# Changing a minibinder against a HEAT repeat protein

The target was a HEAT repeat domain-containing protein from Oceanospirillaceae, possibly a single domain of it. Its binding site was a largely helical surface combining aromatic side chains, positive charges and a patch of small residues.

Target sequence: MDFPLTLRRWTDKASADLSELYAALSDQPDFENRLIESLNGDEDIHRVTTWLIKHHLEQKHVFSDEQVACVFDQLGHLSNWEAKLHVLQLLPHVSVPERYKDPVEDFIRNCLSEINKFVRAWAYNGFYELACQYPELQPEAEILFEMASEDEAASVKARVSNIQKQGFPETLTQAS

Starting 67-residue minibinder: MSREERRRRLGREVLREIRELYRYGGPEFEDFAYETLKGNEPYVSEESKKEIREYLRKYFPDIDLDQ

Predicted structure:
């Protein structure tokens, strides 16, 4: 089965239909590598490819550190807003290596000004996730959340309110 | 704008956003759709809250709205 060709046939399908595609592809040999490599393909498959990557992680599977790095290497090439959303949604499931802190932070910050409010909601969530891992970002994250709680769309405010209630954990990489 | 008009306006916004969530990803967005209701329900009109809950029951049937 040719992954890029198969993915292209699904680019007009709603995300609600993509679980069927995932079931068909996830049993294929070398699925994780072939899926990650599809990010190097044409931008027209980025929405479906990033959805499948996010979904795989949500099913409690993992990607290697090298495979996750390949995702982060592609951040600058993502133009489709749904592809951006899917990457923001996968951030709770992965660690951001120190060499990727700045590129991931830049990606999240650019998404905070996106026209699409769902991208913005998950960009606030992404900034929260990064600040959980890099505590030096927490003071600015709190300022951003407070600003959003007063000047954002209703769904964005709800997402931000939830992460404010959740708070920053004490110990992602720290003792105690 | 009166307080009640602001509450109705927010209710329409919340419903529109929840309908957009379903359009983009169907049931996979049920947690975000529920979160959007819960985060805003103290601030919307009672009419809007009923309308939003009816939408959620129909299109996001796995949400437990009675808790």
């Amino acid at each position: 089965m040719d992954f890029p060709l198969t993915l292209r046939r699904w680019t007009d399908k709603a995300s609600a239909d993509l679980s069927e595609l995932y079931a068909a592809l996830s049993d294929q040999p070398d699925f994780e590598n072939r899926l990650i490599e599809s990010l190097n393909g044409d931008e027209d498959i980025h929405r479906v490819t990033t959805w499948l990557i996010k979904h795989h992680l949500e099913q409690k599977h993992v990607f290697s550190d090298e495979q996750v790095a390949c995702v982060f290497d592609q951040l600058g090439h993502l133009s489709n807003w749904e592809a951006k959303l899917h990457v923001l949604q996968l951030l709770p499931h992965v660690s951001v290596p120190e060499r990727y802190k700045d590129p991931v932070e830049d990606f999240i910050r650019n998404c905070l000004s996106e026209i699409n409010k769902f991208v913005r909601a998950w960009a606030y969530n992404g900034f929260y996730e990064l600040a959980c891992q890099y505590p030096e970002l927490q003071p600015e994250a709190e300022i951003l959340f407070e600003m959003a709680s007063e000047d954002e769309a209703a769904s964005v405010k709800a997402r931000v309110s939830n992460i404010q209630k959740q708070g920053f954990p004490e110990t992602l990489t720290q003792a105690s | 704008m009166s307080r009640e008009e602001r509450r109705r306006r927010l209710g329409r916004e919340v419903l529109r956003e929840i309908r957009e969530l379903y359009r983009y990803g169907g049931p996979e967005f049920e947690d975000f759709a529920y979160e959007t209701l819960k985060g805003n329900e103290p601030y919307v009109s009672e009419e809007s809250k009923k309308e939003i809950r009816e939408y959620l029951r129909k299109y996001f049937p796995d949400i437990d709205l009675d808790q």

All structures and effects on binding described here were computed predictions, presumably reasonable but never measured.

The binder met the site with two helices. From the first, Glu13 and Glu17 hydrogen-bonded to the backbone of target Ala154, Glu20 formed a salt bridge with target Lys117, and Leu21 and Tyr24 lay against target Phe118. From the second, Glu28 and Glu35 paired with target Lys54 and Arg159, respectively, while Phe32, Thr36 and Asn40 made further contacts.

Each mutant was made from the best design so far, called the reference, and compared with it.

## E17D

Versus the starting reference, E17D was predicted to bind about equally well. The shorter Asp17 lost the contacts of Glu17 with target Ala154, but kept the hydrogen bonds to Ser155 and gained a salt bridge with Lys117. Gain and loss may have balanced, and the reference stood.

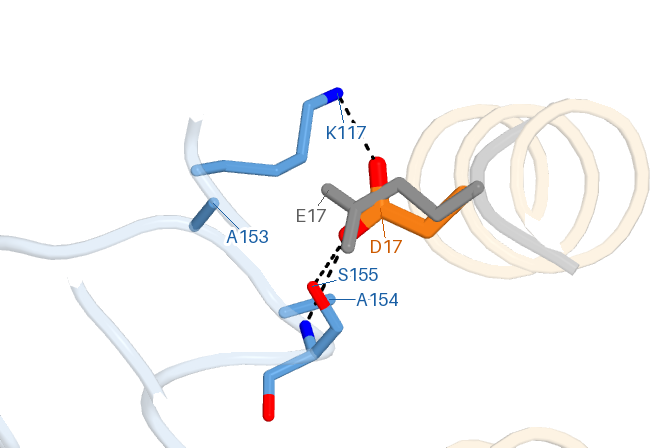
E17D beside target Lys117, Ala154 and Ser155, with the old side chain gray, the new one orange and target residues blue. In every panel, a dashed line is a polar contact in that particular model; the text follows the consensus of the predictions, so the two can differ.

## E20A/E28I

E20A/E28I, when placed in the reference, shifted predicted binding very unfavorably. Binder Ala20 still touched target Phe118 but could not pair with Lys117. Binder Ile28 rested against target Ser15 and Trp51, giving up the hydrogen bond to Trp51 and the salt bridge with Lys54. Removing two charge pairs was a plausible cause, though their shares could not be separated.

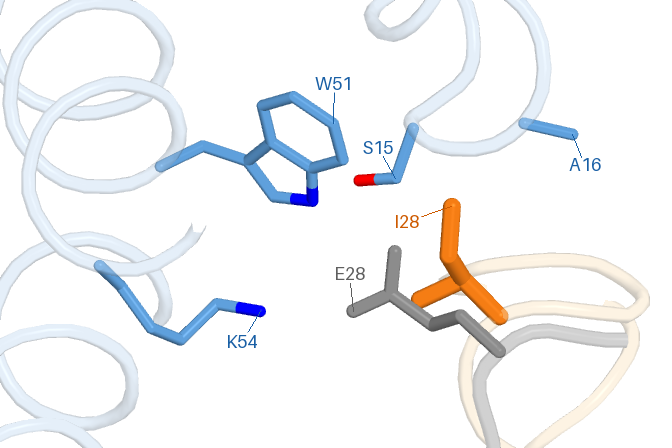
E28I beside target Ser15, Trp51 and Lys54.

## P27Q/G39H

Given P27Q/G39H, the binder was expected to bind better, and this mutant became the reference. Both changes lay in the second helix. Position 27 had no lasting target contact before or after. Binder Gly39 had only grazed target Ala158, whereas His39 lay against Lys157, Ala158 and Ser161 and hydrogen-bonded to the serine. A polar ring could suit that surface, and removing proline might affect the helix, but neither change was tested alone.

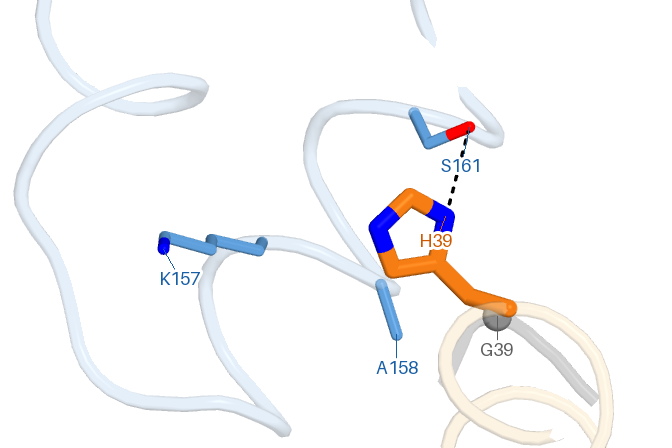
G39H beside target Lys157, Ala158 and Ser161.

## G26I/E35Y

Introduced into the reference, G26I/E35Y produced a large loss in predicted binding. The binder could not be placed reliably, so its new contacts were unknown. Tyrosine could not reproduce the salt bridge from binder Glu35 to target Arg159. Binder Gly26 had made no steady contact, but a branched residue might have strained its loop.

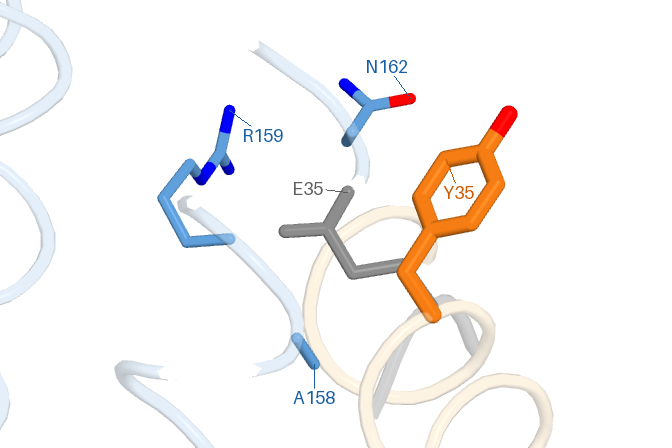
E35Y with target Ala158, Arg159 and Asn162.

## T36I

Compared with the reference, T36I bound about equally well in the prediction and was not kept. Binder Ile36, in the second helix, preserved the contact with target Ser155 and added Ala158. Elsewhere, binder Phe32 traded target Ala121 for Arg159, and binder Glu17 lost a backbone hydrogen bond. The threonine hydroxyl appeared dispensable.

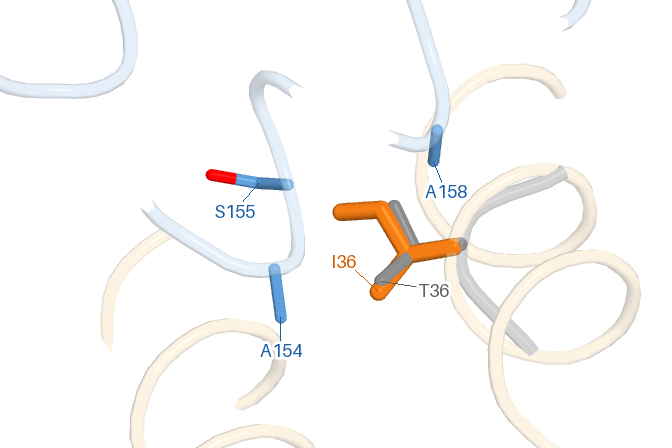
T36I beside target Ala154, Ser155 and Ala158.

## E28T/N40W

Placing E28T/N40W in the reference shifted modelled binding sharply for the worse. Binder Thr28 exchanged target Trp51 and Lys54 for a hydrogen bond to Glu58 and contact with Trp122. Binder Trp40 kept the hydrogen bond that Asn40 made to the backbone of target Ala154, and also leaned on Ala154 and Lys157. These additions apparently did not offset the lost charge pair, the extra bulk or both.

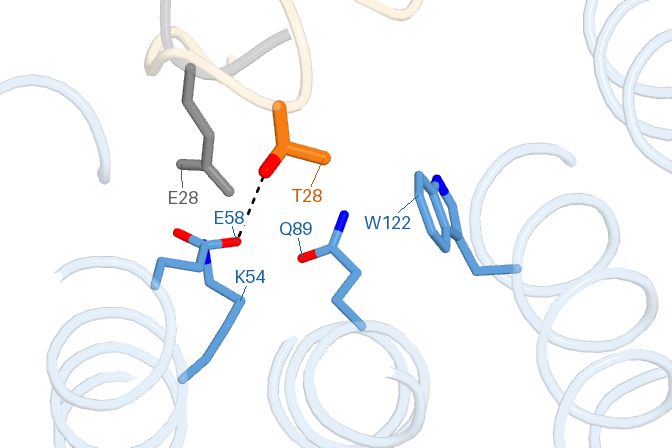
E28T near target Lys54, Glu58 and Trp122, with the old binder laid onto the new pose.

## H39W/N40Y

With H39W/N40Y, the binder was expected to bind far worse. Binder Trp39 still covered target Ala158 and Ser161, but lost Lys157 and the hydrogen bond to Ser161. Binder Tyr40 held on to the backbone of target Ala154, while binder Glu13 and Glu17 lost their hydrogen bonds to it. Two large neighboring rings may have disturbed this polar network.

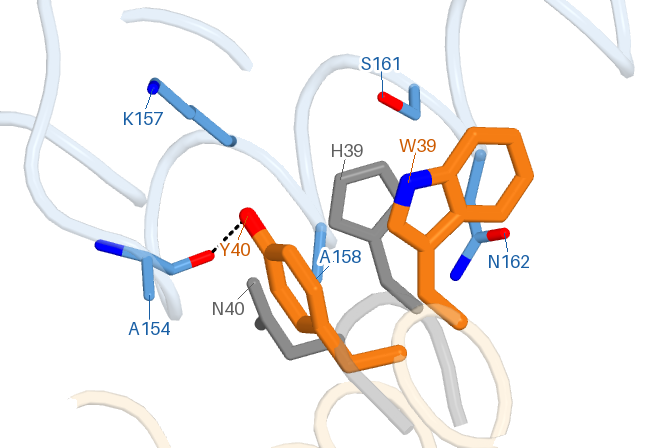
H39W/N40Y beside target Ala154, Lys157, Ala158 and Ser161.

## E17H/E35D

Introducing E17H/E35D produced a loss in computed binding. Binder His17 kept a hydrogen bond to the side chain of target Ser155 but none to the backbone there. Binder Asp35 hydrogen-bonded to target Asn162, leaving Ala158 and the salt bridge with Arg159. Either change could have contributed.

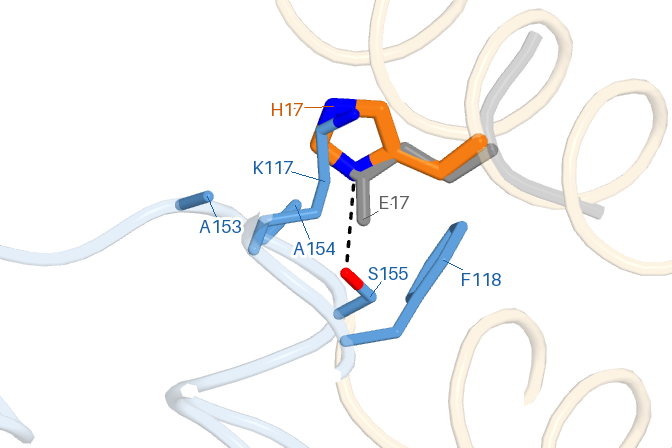
E17H beside target Lys117, Ala153 and Ser155.

## E35D

Versus the reference, E35D alone was predicted to bind far worse. Binder Asp35 again met target Asn162 instead of Ala158 and Arg159. Aspartate has the charge of glutamate but is one methylene shorter, so reach seemed to matter. The contacts did not explain why the loss had been milder alongside E17H.

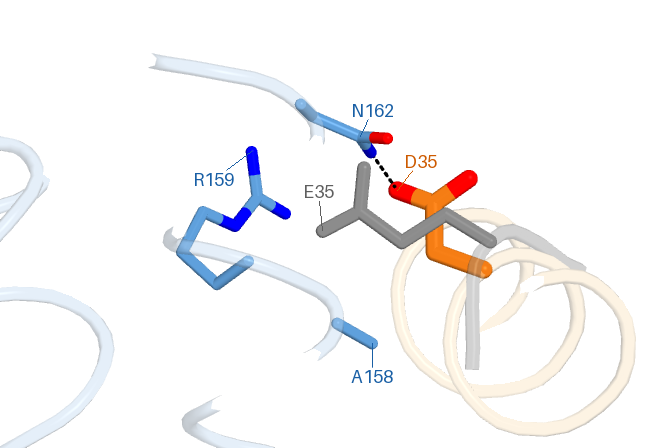
E35D beside target Ala158, Arg159 and Asn162.

## Y24F/E28S

Y24F/E28S, once in the reference, shifted predicted binding unfavorably. In the reference, binder Tyr24 lay against target Trp81, Glu82 and Leu85 and hydrogen-bonded to His86. Lacking the hydroxyl, Phe24 lost that bond, and it traded target Leu85 for Phe118. Binder Ser28, short and uncharged, only brushed target Lys54, Glu58 and Gln89, making neither of the glutamate's bonds. The cost could not be assigned to one change.

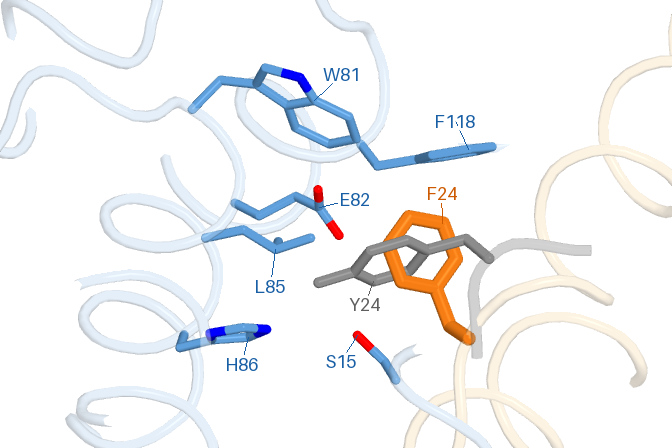
Y24F among target Trp81, Glu82, Leu85, His86 and Phe118.

## Y24L

Given Y24L, the binder was expected to bind better, and this change joined P27Q/G39H in the reference. Binder Leu24 kept target Trp81 and Glu82 but gave up Leu85 and the hydrogen bond to His86. The contacts alone did not explain the gain, although a smaller nonpolar side chain may have fitted more easily beside the tryptophan.

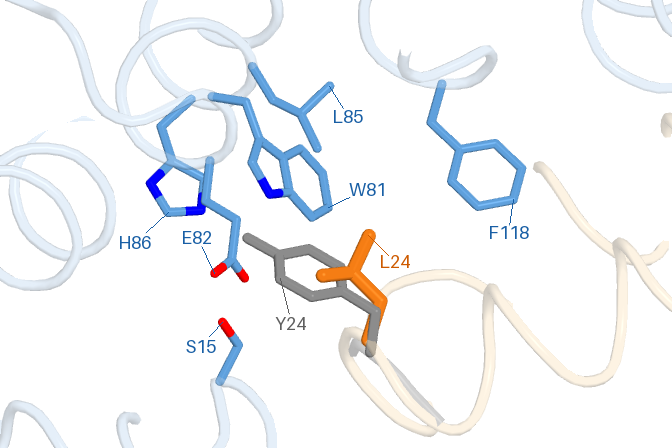
Y24L among target Trp81, Glu82, Leu85 and His86.

## N40W/E41Q

Introduced into this reference, N40W/E41Q produced a large loss in modelled binding. Binder position 41, in the second helix, made no steady contact as either residue. Binder Trp40 again reached target Lys157, while binder His39 lost it, suggesting that the two rings competed for space.

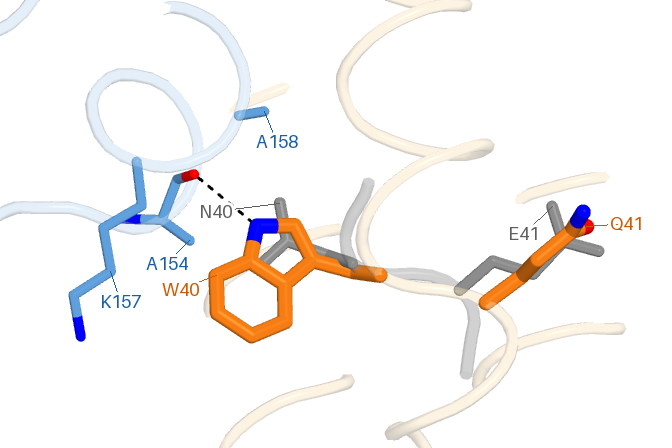
N40W/E41Q with target Ala154, Lys157 and Ala158.

## N40W

Against the reference, N40W alone was predicted to bind far worse, so the loss did not require E41Q. The hydrogen bond to the backbone of target Ala154 survived, but binder His39 no longer lay against target Lys157 or Ser161. The indole seemed to gain its contacts at its neighbor's expense.

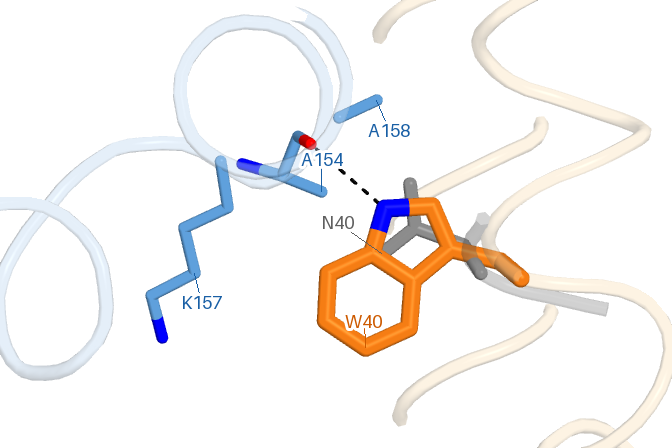
N40W beside target Ala154, Lys157 and Ala158.

## E20V/E28I

E20V/E28I, when placed in the reference, moved computed binding steeply downward. Binder Val20 kept target Phe118 but lost Lys117, and binder Ile28 left target Trp51 and Lys54 for Gln89 and Trp122. As with E20A/E28I, nonpolar contact apparently could not replace the two salt bridges.

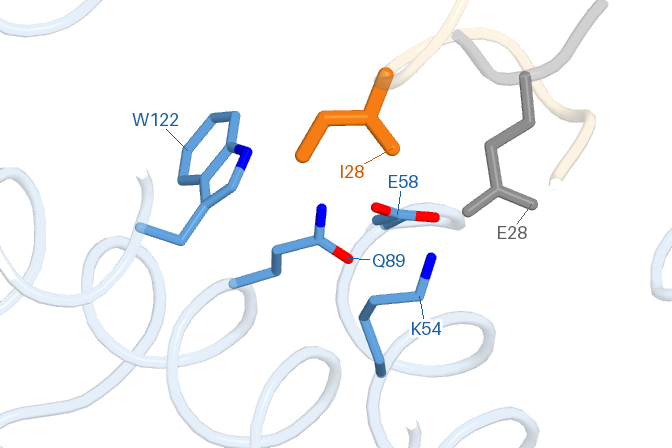
E28I near target Lys54, Gln89 and Trp122, with the old binder laid onto the new pose.

## E17D/N40W

With E17D/N40W, the binder was expected to bind much worse. Binder Asp17 paired with target Lys117 and kept both backbone hydrogen bonds, while binder Trp40 again lay on target Ala154 and Lys157. Binder Glu13 lost its hydrogen bond to that alanine. The earlier single changes pointed to the tryptophan as the likely cause.

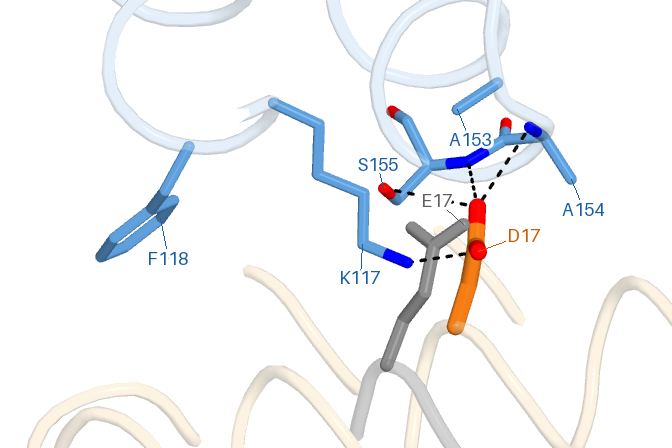
E17D, within E17D/N40W, beside target Lys117, Ala154 and Ser155.

## E17D with P27Q/G39H/Y24L

Introduced into the reference by itself, E17D produced essentially no net change in predicted binding and was not kept. Binder Asp17 again exchanged contacts with target Ala154 for a salt bridge with Lys117, an apparently even trade in both backgrounds.

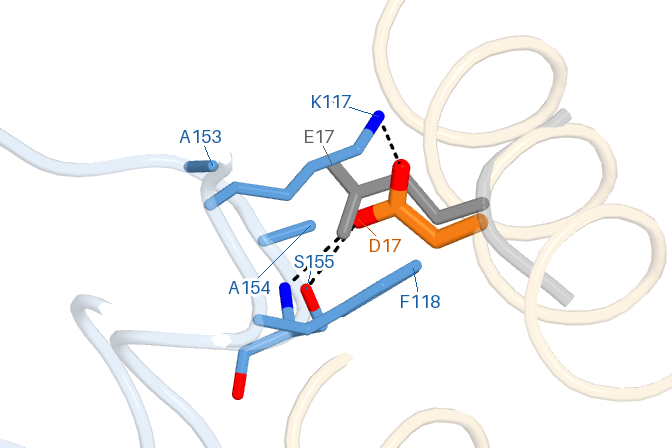
E17D beside target Lys117, Phe118, Ala154 and Ser155.

## Y24L/P27Q/G39H and what the target favored

The best design carried Y24L/P27Q/G39H. It was predicted to bind far better than the starting design, with a confidently modelled interface.

Final sequence: MSREERRRRLGREVLREIRELYRLGGQEFEDFAYETLKHNEPYVSEESKKEIREYLRKYFPDIDLDQ

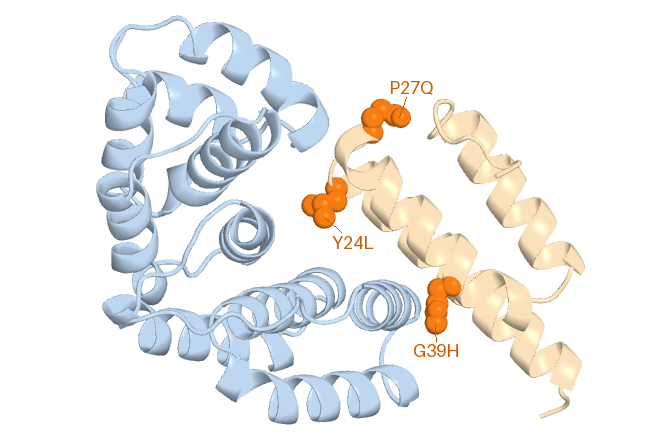
The final complex, with the target pale blue, the binder pale orange and the Y24L/P27Q/G39H side chains as orange spheres.

The predictions favored glutamates at binder positions 20, 28 and 35, facing target Lys117, Lys54 and Arg159. The evidence was clearest at 35, where even aspartate fell short, since 20 and 28 were changed only in combinations. Binder position 17 accepted either acid.

Against the target's aromatic residues, the favored design placed binder Leu24 on Trp81, with binder Leu21 and Phe32, neither ever varied, on Phe118. Along the target stretch from Ala154 to Ser161, it used hydrogen bonds from binder Glu13, Glu17, His39 and Asn40, though His39 was introduced only together with Gln27. Binder position 36 tolerated threonine or isoleucine.

The predictions disfavored shortening binder Glu35, making positions 20 and 28 both nonpolar, and placing large aromatics at the 39–40 pair, most clearly tryptophan at 40.